# Design review: a minibinder against HapK

Target, the REDY-like protein HapK from Pseudomonadota: MRIIVLLNLKPGKDEADYLKWAKETDLPTVNSLASVKNFQILKAISLLGNDGQPPYQYIEILDIANMPLFTEETRTNVMTKVAAEFNEWATPTFIITEDLSDAS

Starting binder: SEEEAKAAFKEFLKEYMAPFQAYKRSAHEGLDELAELIEENGGDEYFVKQYEELDGALQAYSAEATSVVAAYLESQ

Predicted structure:
């Protein structure tokens, strides 16, 4: 299962400081989880074929192999702390998705 | 110095996580294949045992990885 996370940094948050936190804390912590196949953070650069601004600054892709295990893992002290820190940086929208590419 | 020790621990974390991520990717591929074999063979006990052993090994390695990350975060 893939969860897509769309986010903008809160007003007054420094992007360089966020990127340092994301690379040193968020990425290694979430990628340490047994239930998570892969966790990626993508920086939105531009719209394809459009001069407008992307509606979100960052997109996260959370590829989960075992959703019940993930739920348990997110309740640990380390994950509770990292989730609280994330919510201080940003206002994320979590979107649960279905992969239609494997519809057989 | 304290700054040098923090930088060394950061580099250690990077080097630790790379082989763990490679193992985790391989383990999930193996678990997916075993899940298919279990379904195709009516819950065959041999494949169920192999699945449980691989899953247990993955969770044990992940618990160690989480401890390494937690230690790094405490050192900040």
């Amino acid at each position: 299962m893939r969860i897509i996370v769309l986010l903008n940094l809160k007003p007054g948050k420094d992007e360089a400081d966020y990127l340092k936190w994301a690379k040193e804390t968020d990425l290694p912590t979430v990628n340490s989880l047994a239930s998570v196949k892969n966790f990626q953070i993508l920086k939105a650069i531009s719209l394809l074929g459009n001069d407008g601004q992307p509606p979100y600054q960052y997109i996260e892709i959370l590829d989960i192999a075992n959703m019940p295990l993930f739920t348990e893992e997110t309740r640990t002290n380390v994950m509770t702390k990292v989730a609280a820190e994330f919510n201080e940086w940003a206002t994320p929208t979590f979107i649960i998705t279905e992969d239609l590419s494997d519809a057989s | 110095s304290e700054e040098e020790a923090k930088a060394a621990f950061k580099e250690f974390l990077k080097e630790y996580m790379a082989p763990f991520q490679a193992y985790k990717r391989s383990a999930h591929e193996g678990l997916d294949e075993l899940a298919e074999l279990i379904e195709e063979n009516g819950g065959d006990e041999y494949f169920v045992k192999q699945y449980e052993e691989l899953d247990g090994a993955l969770q044990a390695y992940s618990a160690e990885a989480t401890s390494v990350v937690a230690a790094y975060l405490e050192s900040q």

Every structure described here, and every gain or loss in binding, was computed rather than measured.

## The flanks and centre of the interface

Step 1 changed the binder's lysine 10 to glycine, histidine 28 to phenylalanine and aspartate 32 to alanine. Lys10 and Asp32 had formed salt bridges with target Glu24 and Lys37, while His28 hydrogen-bonded to the target's Ala34 backbone. The variant was predicted to be a far worse binder than the running best, the starting design. No reliable pose emerged, and no single mutation could be blamed.

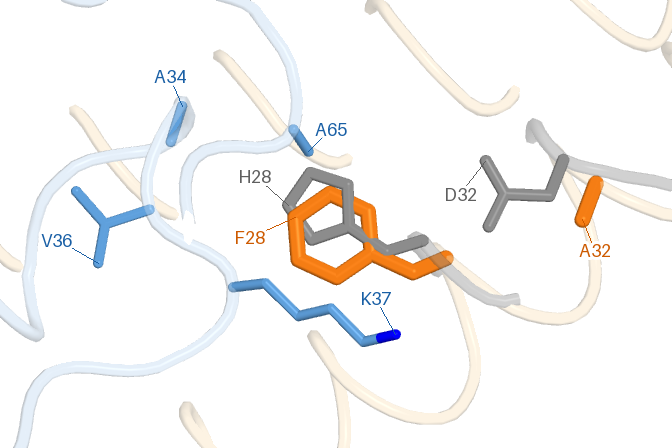
Histidine 28 to phenylalanine and aspartate 32 to alanine near target Ala34 and Lys37, with old side chains gray, new ones orange and target residues blue. Here and below, any dashes link polar atoms that lie close in one sampled model; the text goes by what most predictions agree on, which may be fewer bonds.

Step 2 changed leucine 58 to glycine, valine 69 to serine and alanine 70 to glutamine in the second helix. Val69 had rested against target Pro28 and Thr29; the others grazed target Ala34 and Val78. Carrying these, the design was probably a far weaker binder, as modelled. Its placement was uncertain, perhaps reflecting lost hydrophobic contact or a helix loosened by glycine.

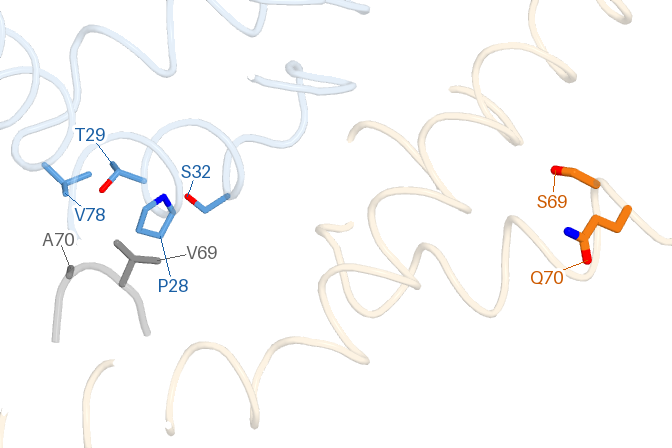
Valine 69 to serine and alanine 70 to glutamine, overlaid on the earlier pose near target Pro28, Thr29 and Val78.

Step 3 combined histidine 28 to alanine, aspartate 32 to tryptophan and valine 69 to serine, replacing partners of target Ala34, Lys37 and Pro28, respectively. Grafting these onto the running best greatly loosened its predicted grip. No dependable complex resulted, possibly because both helices lost contacts at once.

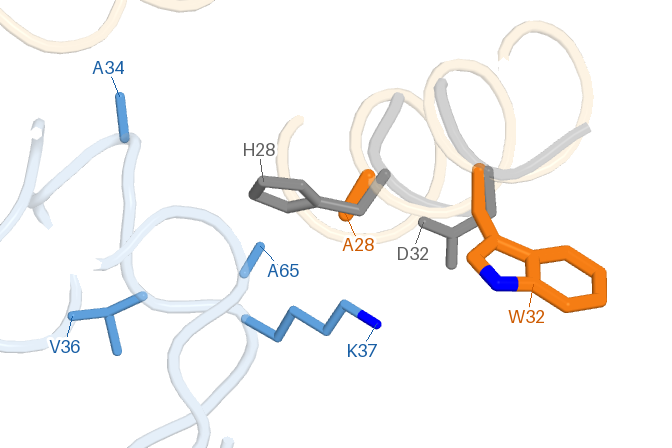
Histidine 28 to alanine and aspartate 32 to tryptophan, overlaid on the earlier pose near target Ala34 and Lys37.

Step 4 changed phenylalanine 20 to glutamine and alanine 70 to glutamine. Phe20 had lain against target Ser32, and Ala70 had brushed target Val78. The variant was computed to bind far worse than the running best. Its position was unresolved; losing the ring may have mattered, but that mutation was not isolated.

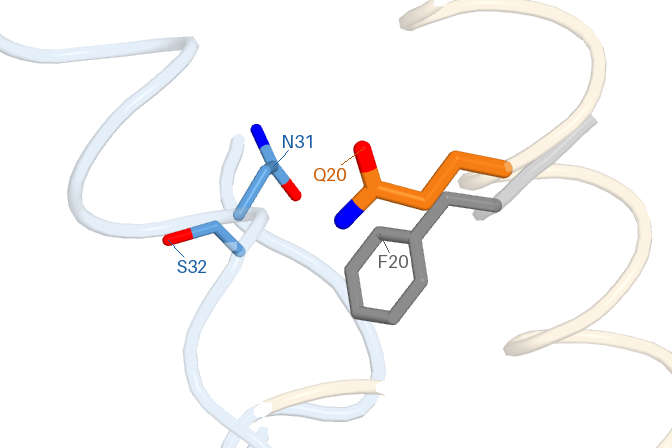
Phenylalanine 20 to glutamine near target Asn31 and Ser32.

## The second helix and the periphery

Step 5 changed leucine 13 to phenylalanine, glutamate 45 to glutamine and glutamine 59 to arginine. Leu13 had skimmed target Pro28, Glu45 had no stable partner, and Gln59 had leaned on target Leu69. Predictions suggested this binder might well bind far more avidly, and it became the running best.

Phe13 now packed against target Pro28, and Arg59 kept the Leu69 contact. The binder's Lys10 salt bridge disappeared, as did packing by Met17 and Lys24. Aromatic rings stack well on proline, making Phe13 a plausible contributor, although the mutations arrived together.

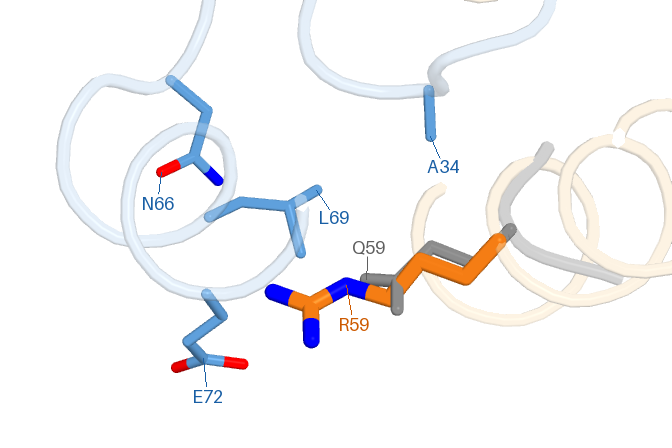
Glutamine 59 to arginine near target Leu69 and Glu72.

Step 6 changed serine 62 to glycine and valine 69 to serine. Ser62 had hydrogen-bonded to the backbone of target Ser32 and Ala34, and Val69 had covered target Pro28 and Thr29. The predicted outcome for engagement was a large loss. No clear pose remained; glycine lacks the bonding hydroxyl, and serine probably replaced valine's hydrophobic surface poorly.

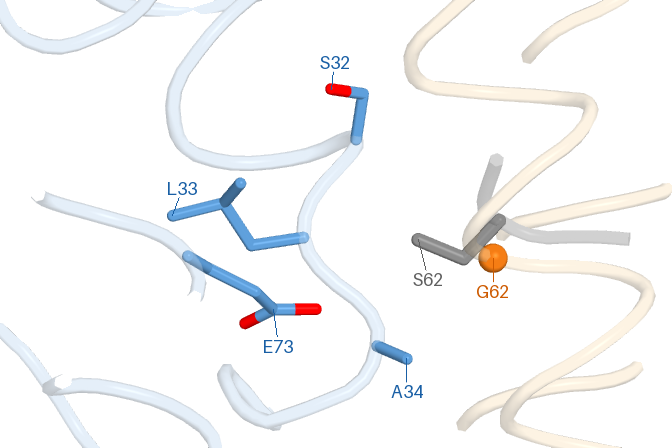
Serine 62 to glycine beside target Ser32, Leu33 and Ala34.

Step 7 changed leucine 73 to asparagine and glutamate 74 to alanine. Leu73 had sat against target Thr25, while Glu74 made no lasting contact. This variant was a better predicted binder than the running best, and replaced it. Asn73 only grazed target Glu24, Thr25 and Thr29, and Ala74 found no partner, so the contacts did not explain the gain.

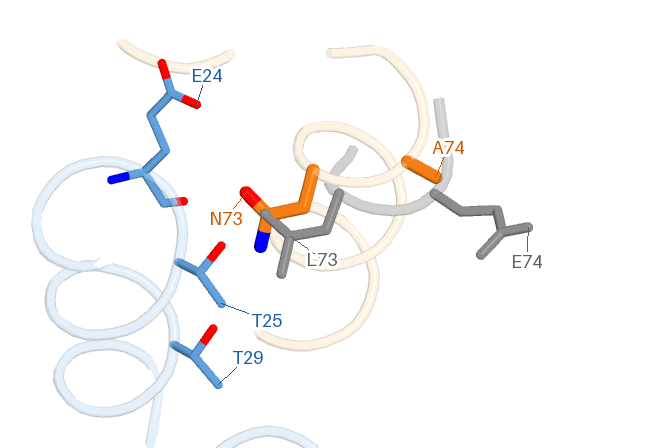
Leucine 73 to asparagine and glutamate 74 to alanine, with target Glu24, Thr25 and Thr29.

## The first helix and target Pro28 to Val36

Step 8 changed proline 19 to aspartate, at a binder position without consistent target contact. By prediction, the design was probably a stronger binder, and it became the running best. Asp19 also lacked a partner, but binder Lys24 and Ala65 gained packing on target Val36 and Ser32. Binder Gln21 lost its packing on target Asn31, and Asp32 lost its salt bridge. Removing a helix-distorting proline may have let the binder seat better.

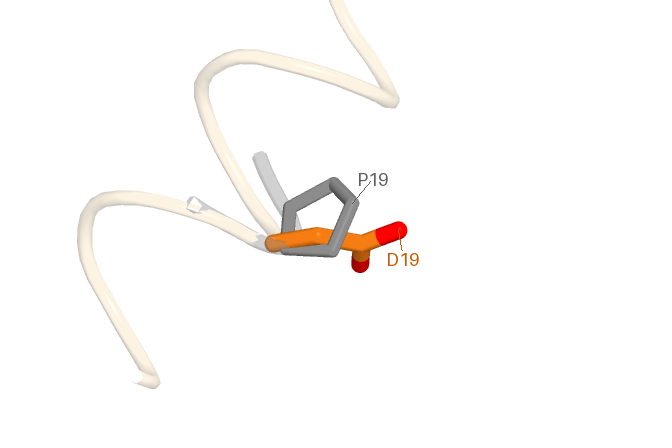
Proline 19 to aspartate, with no target residue near enough to draw.

Step 9 changed lysine 24 to tryptophan. Lys24 had hydrogen-bonded to the target backbone at Asn31, Leu33 and Val36. Grafting in tryptophan sharply loosened the modelled grip. No convincing pose was found, probably because a rigid indole could not replace a flexible amine reaching into clustered backbone carbonyls.

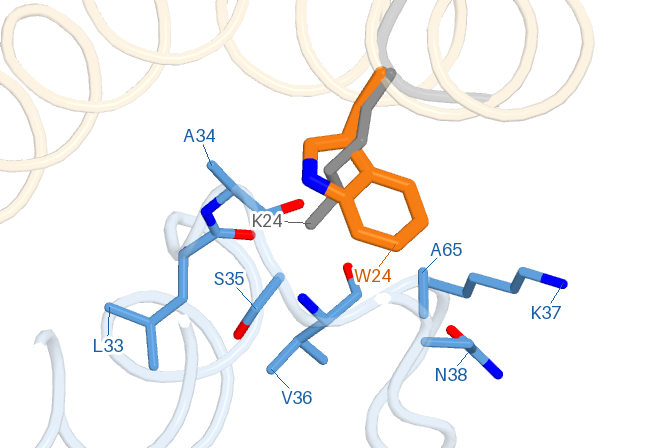
Lysine 24 to tryptophan, overlaid on the earlier pose near target Leu33, Ala34 and Val36.

Step 10 changed phenylalanine 13 to isoleucine and leucine 58 to isoleucine, at positions packed against target Pro28 and Ala34. Carrying both, the design was expected to bind worse than the running best. Ile58 kept its contact, but Ile13 lost Pro28, which binder Met17 now touched. The missing ring seemed the likelier cause.

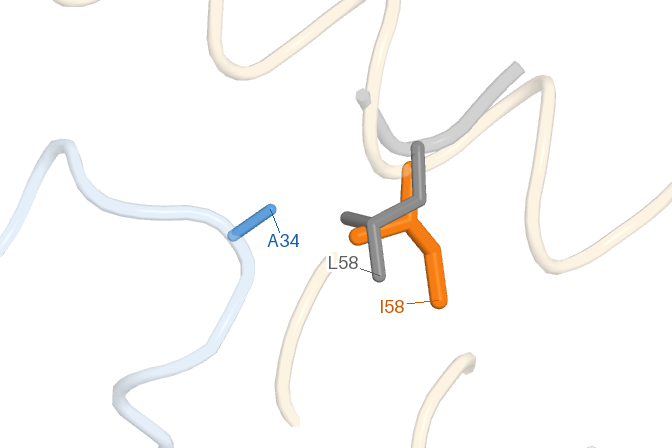
Leucine 58 to isoleucine beside target Ala34.

Step 11 changed methionine 17 to asparagine, lysine 24 to tryptophan and asparagine 73 to lysine. In the running best, Met17 touched target Ser32, Lys24 held the adjoining loop, and Asn73 now hydrogen-bonded to the target's Glu24 backbone. The model suggested this binder might well bind far less avidly. It had no settled pose, and step 9 implied that Trp24 alone could account for that.

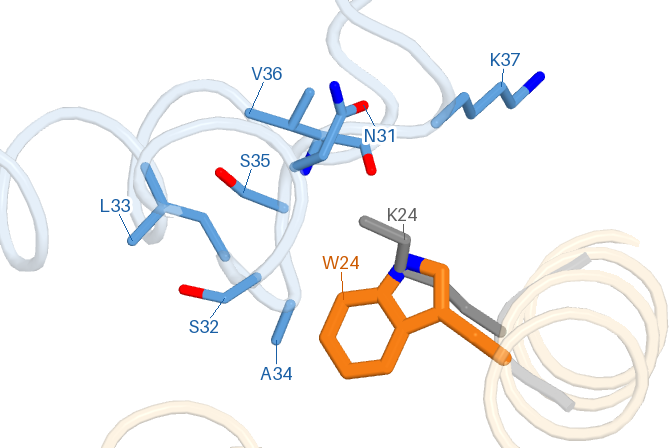
Lysine 24 to tryptophan, overlaid on the earlier pose along target Asn31 to Lys37.

Step 12 changed phenylalanine 13 to isoleucine, glutamine 21 to serine and alanine 65 to asparagine. These binder residues had contacted the target's Pro28, Asn31 backbone and Ser32, respectively. The computed outcome for engagement was a large loss. Ile13 and Ser21 both disengaged. Asn65 hydrogen-bonded to target Ser32 while binder Thr66 lost its own bond there, suggesting that one merely displaced the other.

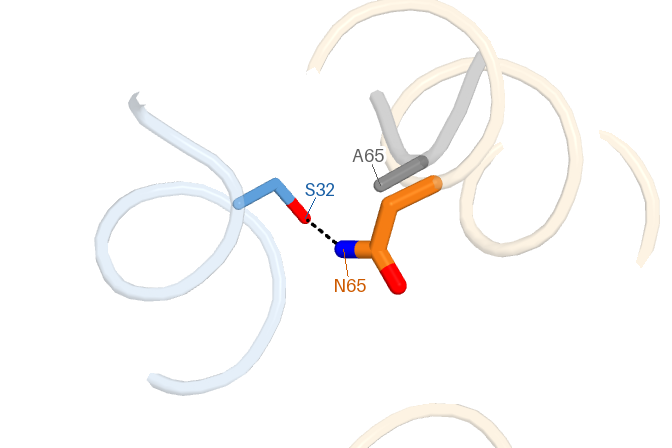
Binder alanine 65 to asparagine beside target Ser32.

## Around target Ser32 and Ala34

Step 13 changed phenylalanine 20 to methionine, replacing the ring against target Ser32. The variant was a worse predicted binder than the running best. Met20 still reached Ser32, but binder Lys24 lost its packing on target Ala34 and Val36. The rigid ring may have helped position its neighbours.

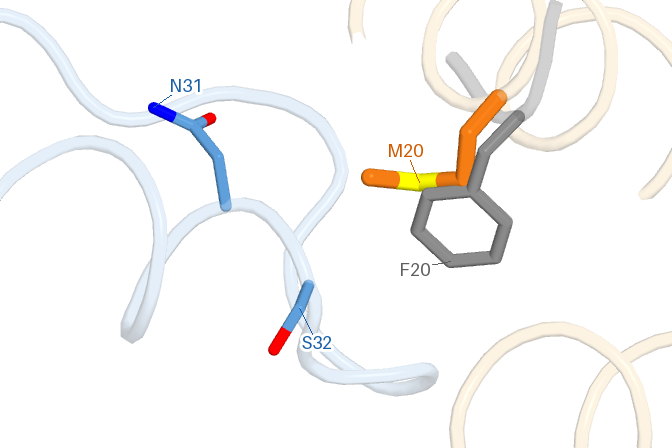
Phenylalanine 20 to methionine near target Asn31 and Ser32.

Step 14 changed arginine 59 to glutamate, alanine 65 to leucine and valine 69 to glutamate. Their target partners had included Leu69, Ser32 and Pro28, respectively. As modelled, this was probably a far weaker binder. It could not be placed reliably; crowding at binder position 65 and carboxylates against nonpolar surfaces were both possible causes.

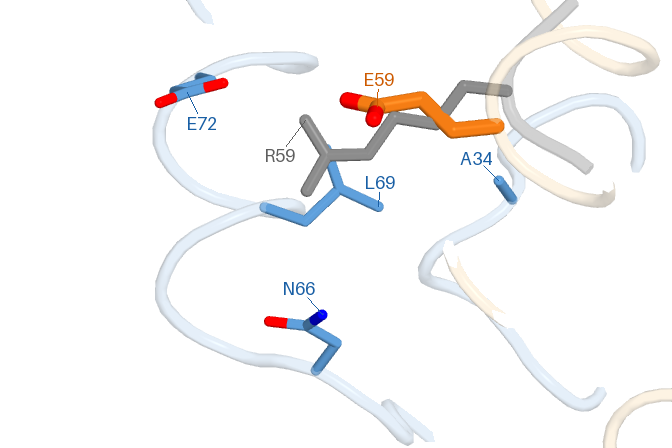
Arginine 59 to glutamate near target Leu69 and Glu72.

Step 15 isolated alanine 65 to leucine, where the binder's methyl group had met target Ser32. Grafting this onto the running best greatly weakened its computed grip. Leu65 still touched Ser32, and binder Met17 and Gln21 even gained contacts with target Asn31. The contacts did not explain the loss, although limited room would fit both the leucine and asparagine results.

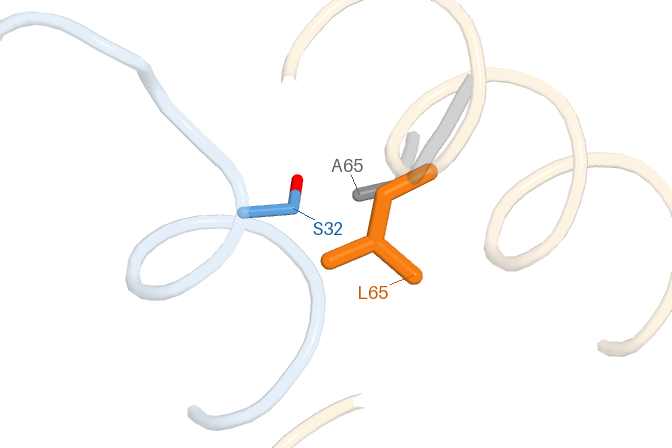
Binder alanine 65 to leucine beside target Ser32.

Step 16 changed glutamine 21 to histidine and serine 62 to methionine. Both had hydrogen-bonded to target backbone, Gln21 at Asn31 and Ser62 at Ser32 and Ala34. Carrying these, the design was predicted to bind far worse than the running best. No trustworthy pose emerged. Like glycine earlier, methionine removed the hydroxyl, a plausible shared cause.

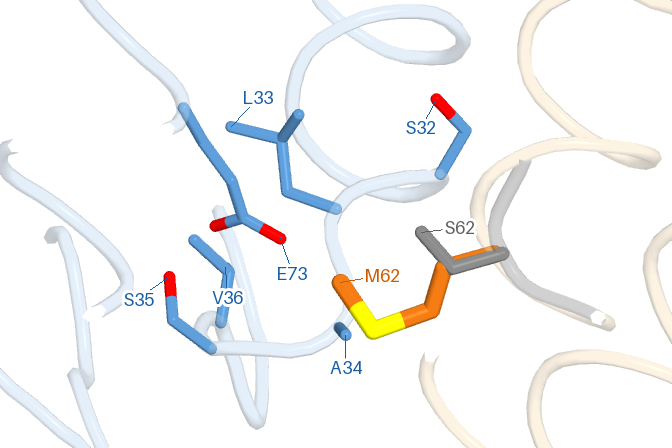
Serine 62 to methionine, overlaid on the earlier pose near target Ser32 and Ala34.

Step 17 changed phenylalanine 20 to histidine, histidine 28 to tyrosine and leucine 58 to aspartate. Phe20 had touched target Ser32, and the other two had contacted target Ala34. Predictions indicated that this binder might well bind much less avidly. His20 and Tyr28 preserved their contacts, but Asp58 scarcely reached Ala34, and binder Ser62 lost its hydrogen bonds to the target backbone. A charge beside Ala34's methyl group may have unsettled this patch.

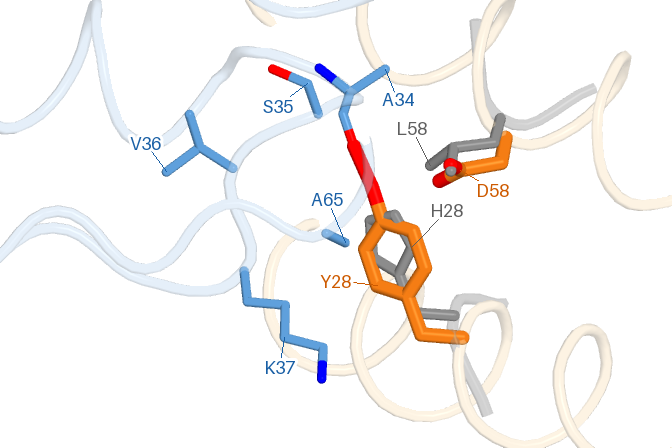
Histidine 28 to tyrosine and leucine 58 to aspartate near target Ala34, Lys37 and Ala65.

## The whole interface

The overall best design came from step 8 and retained the mutations of steps 5 and 7. It was predicted to bind far better than the start, with a confidently modelled interface.

Final binder: SEEEAKAAFKEFFKEYMADFQAYKRSAHEGLDELAELIEENGGDQYFVKQYEELDGALRAYSAEATSVVAAYNASQ

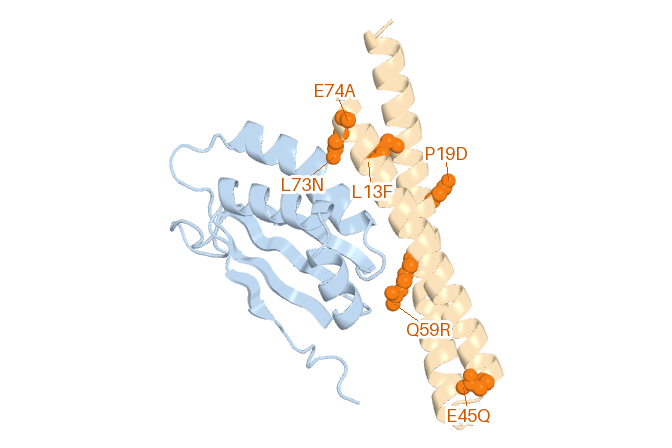
The final complex, with the target pale blue, the binder pale orange and side chains that differ from the start as orange spheres.

The predictions favored polar side chains that hydrogen-bonded to the target backbone from Asn31 to Val36: binder Lys24 most clearly, alongside Gln21, His28 and Ser62. Around target Ser32, they favored an aromatic Phe20 and a small Ala65 on the binder, with Thr66 supplying a hydrogen bond. Combined mutations gave less direct support for binder Phe13 and Val69 against target Pro28, a nonpolar Leu58 against target Ala34, and Arg59 and Asn73 at the edges.

On the binder, the predictions disfavored proline at 19, tryptophan at 24 and bulk at 65. Less certainly, they also argued against removing the hydroxyl at 62, placing a charge at 58 or making position 69 polar.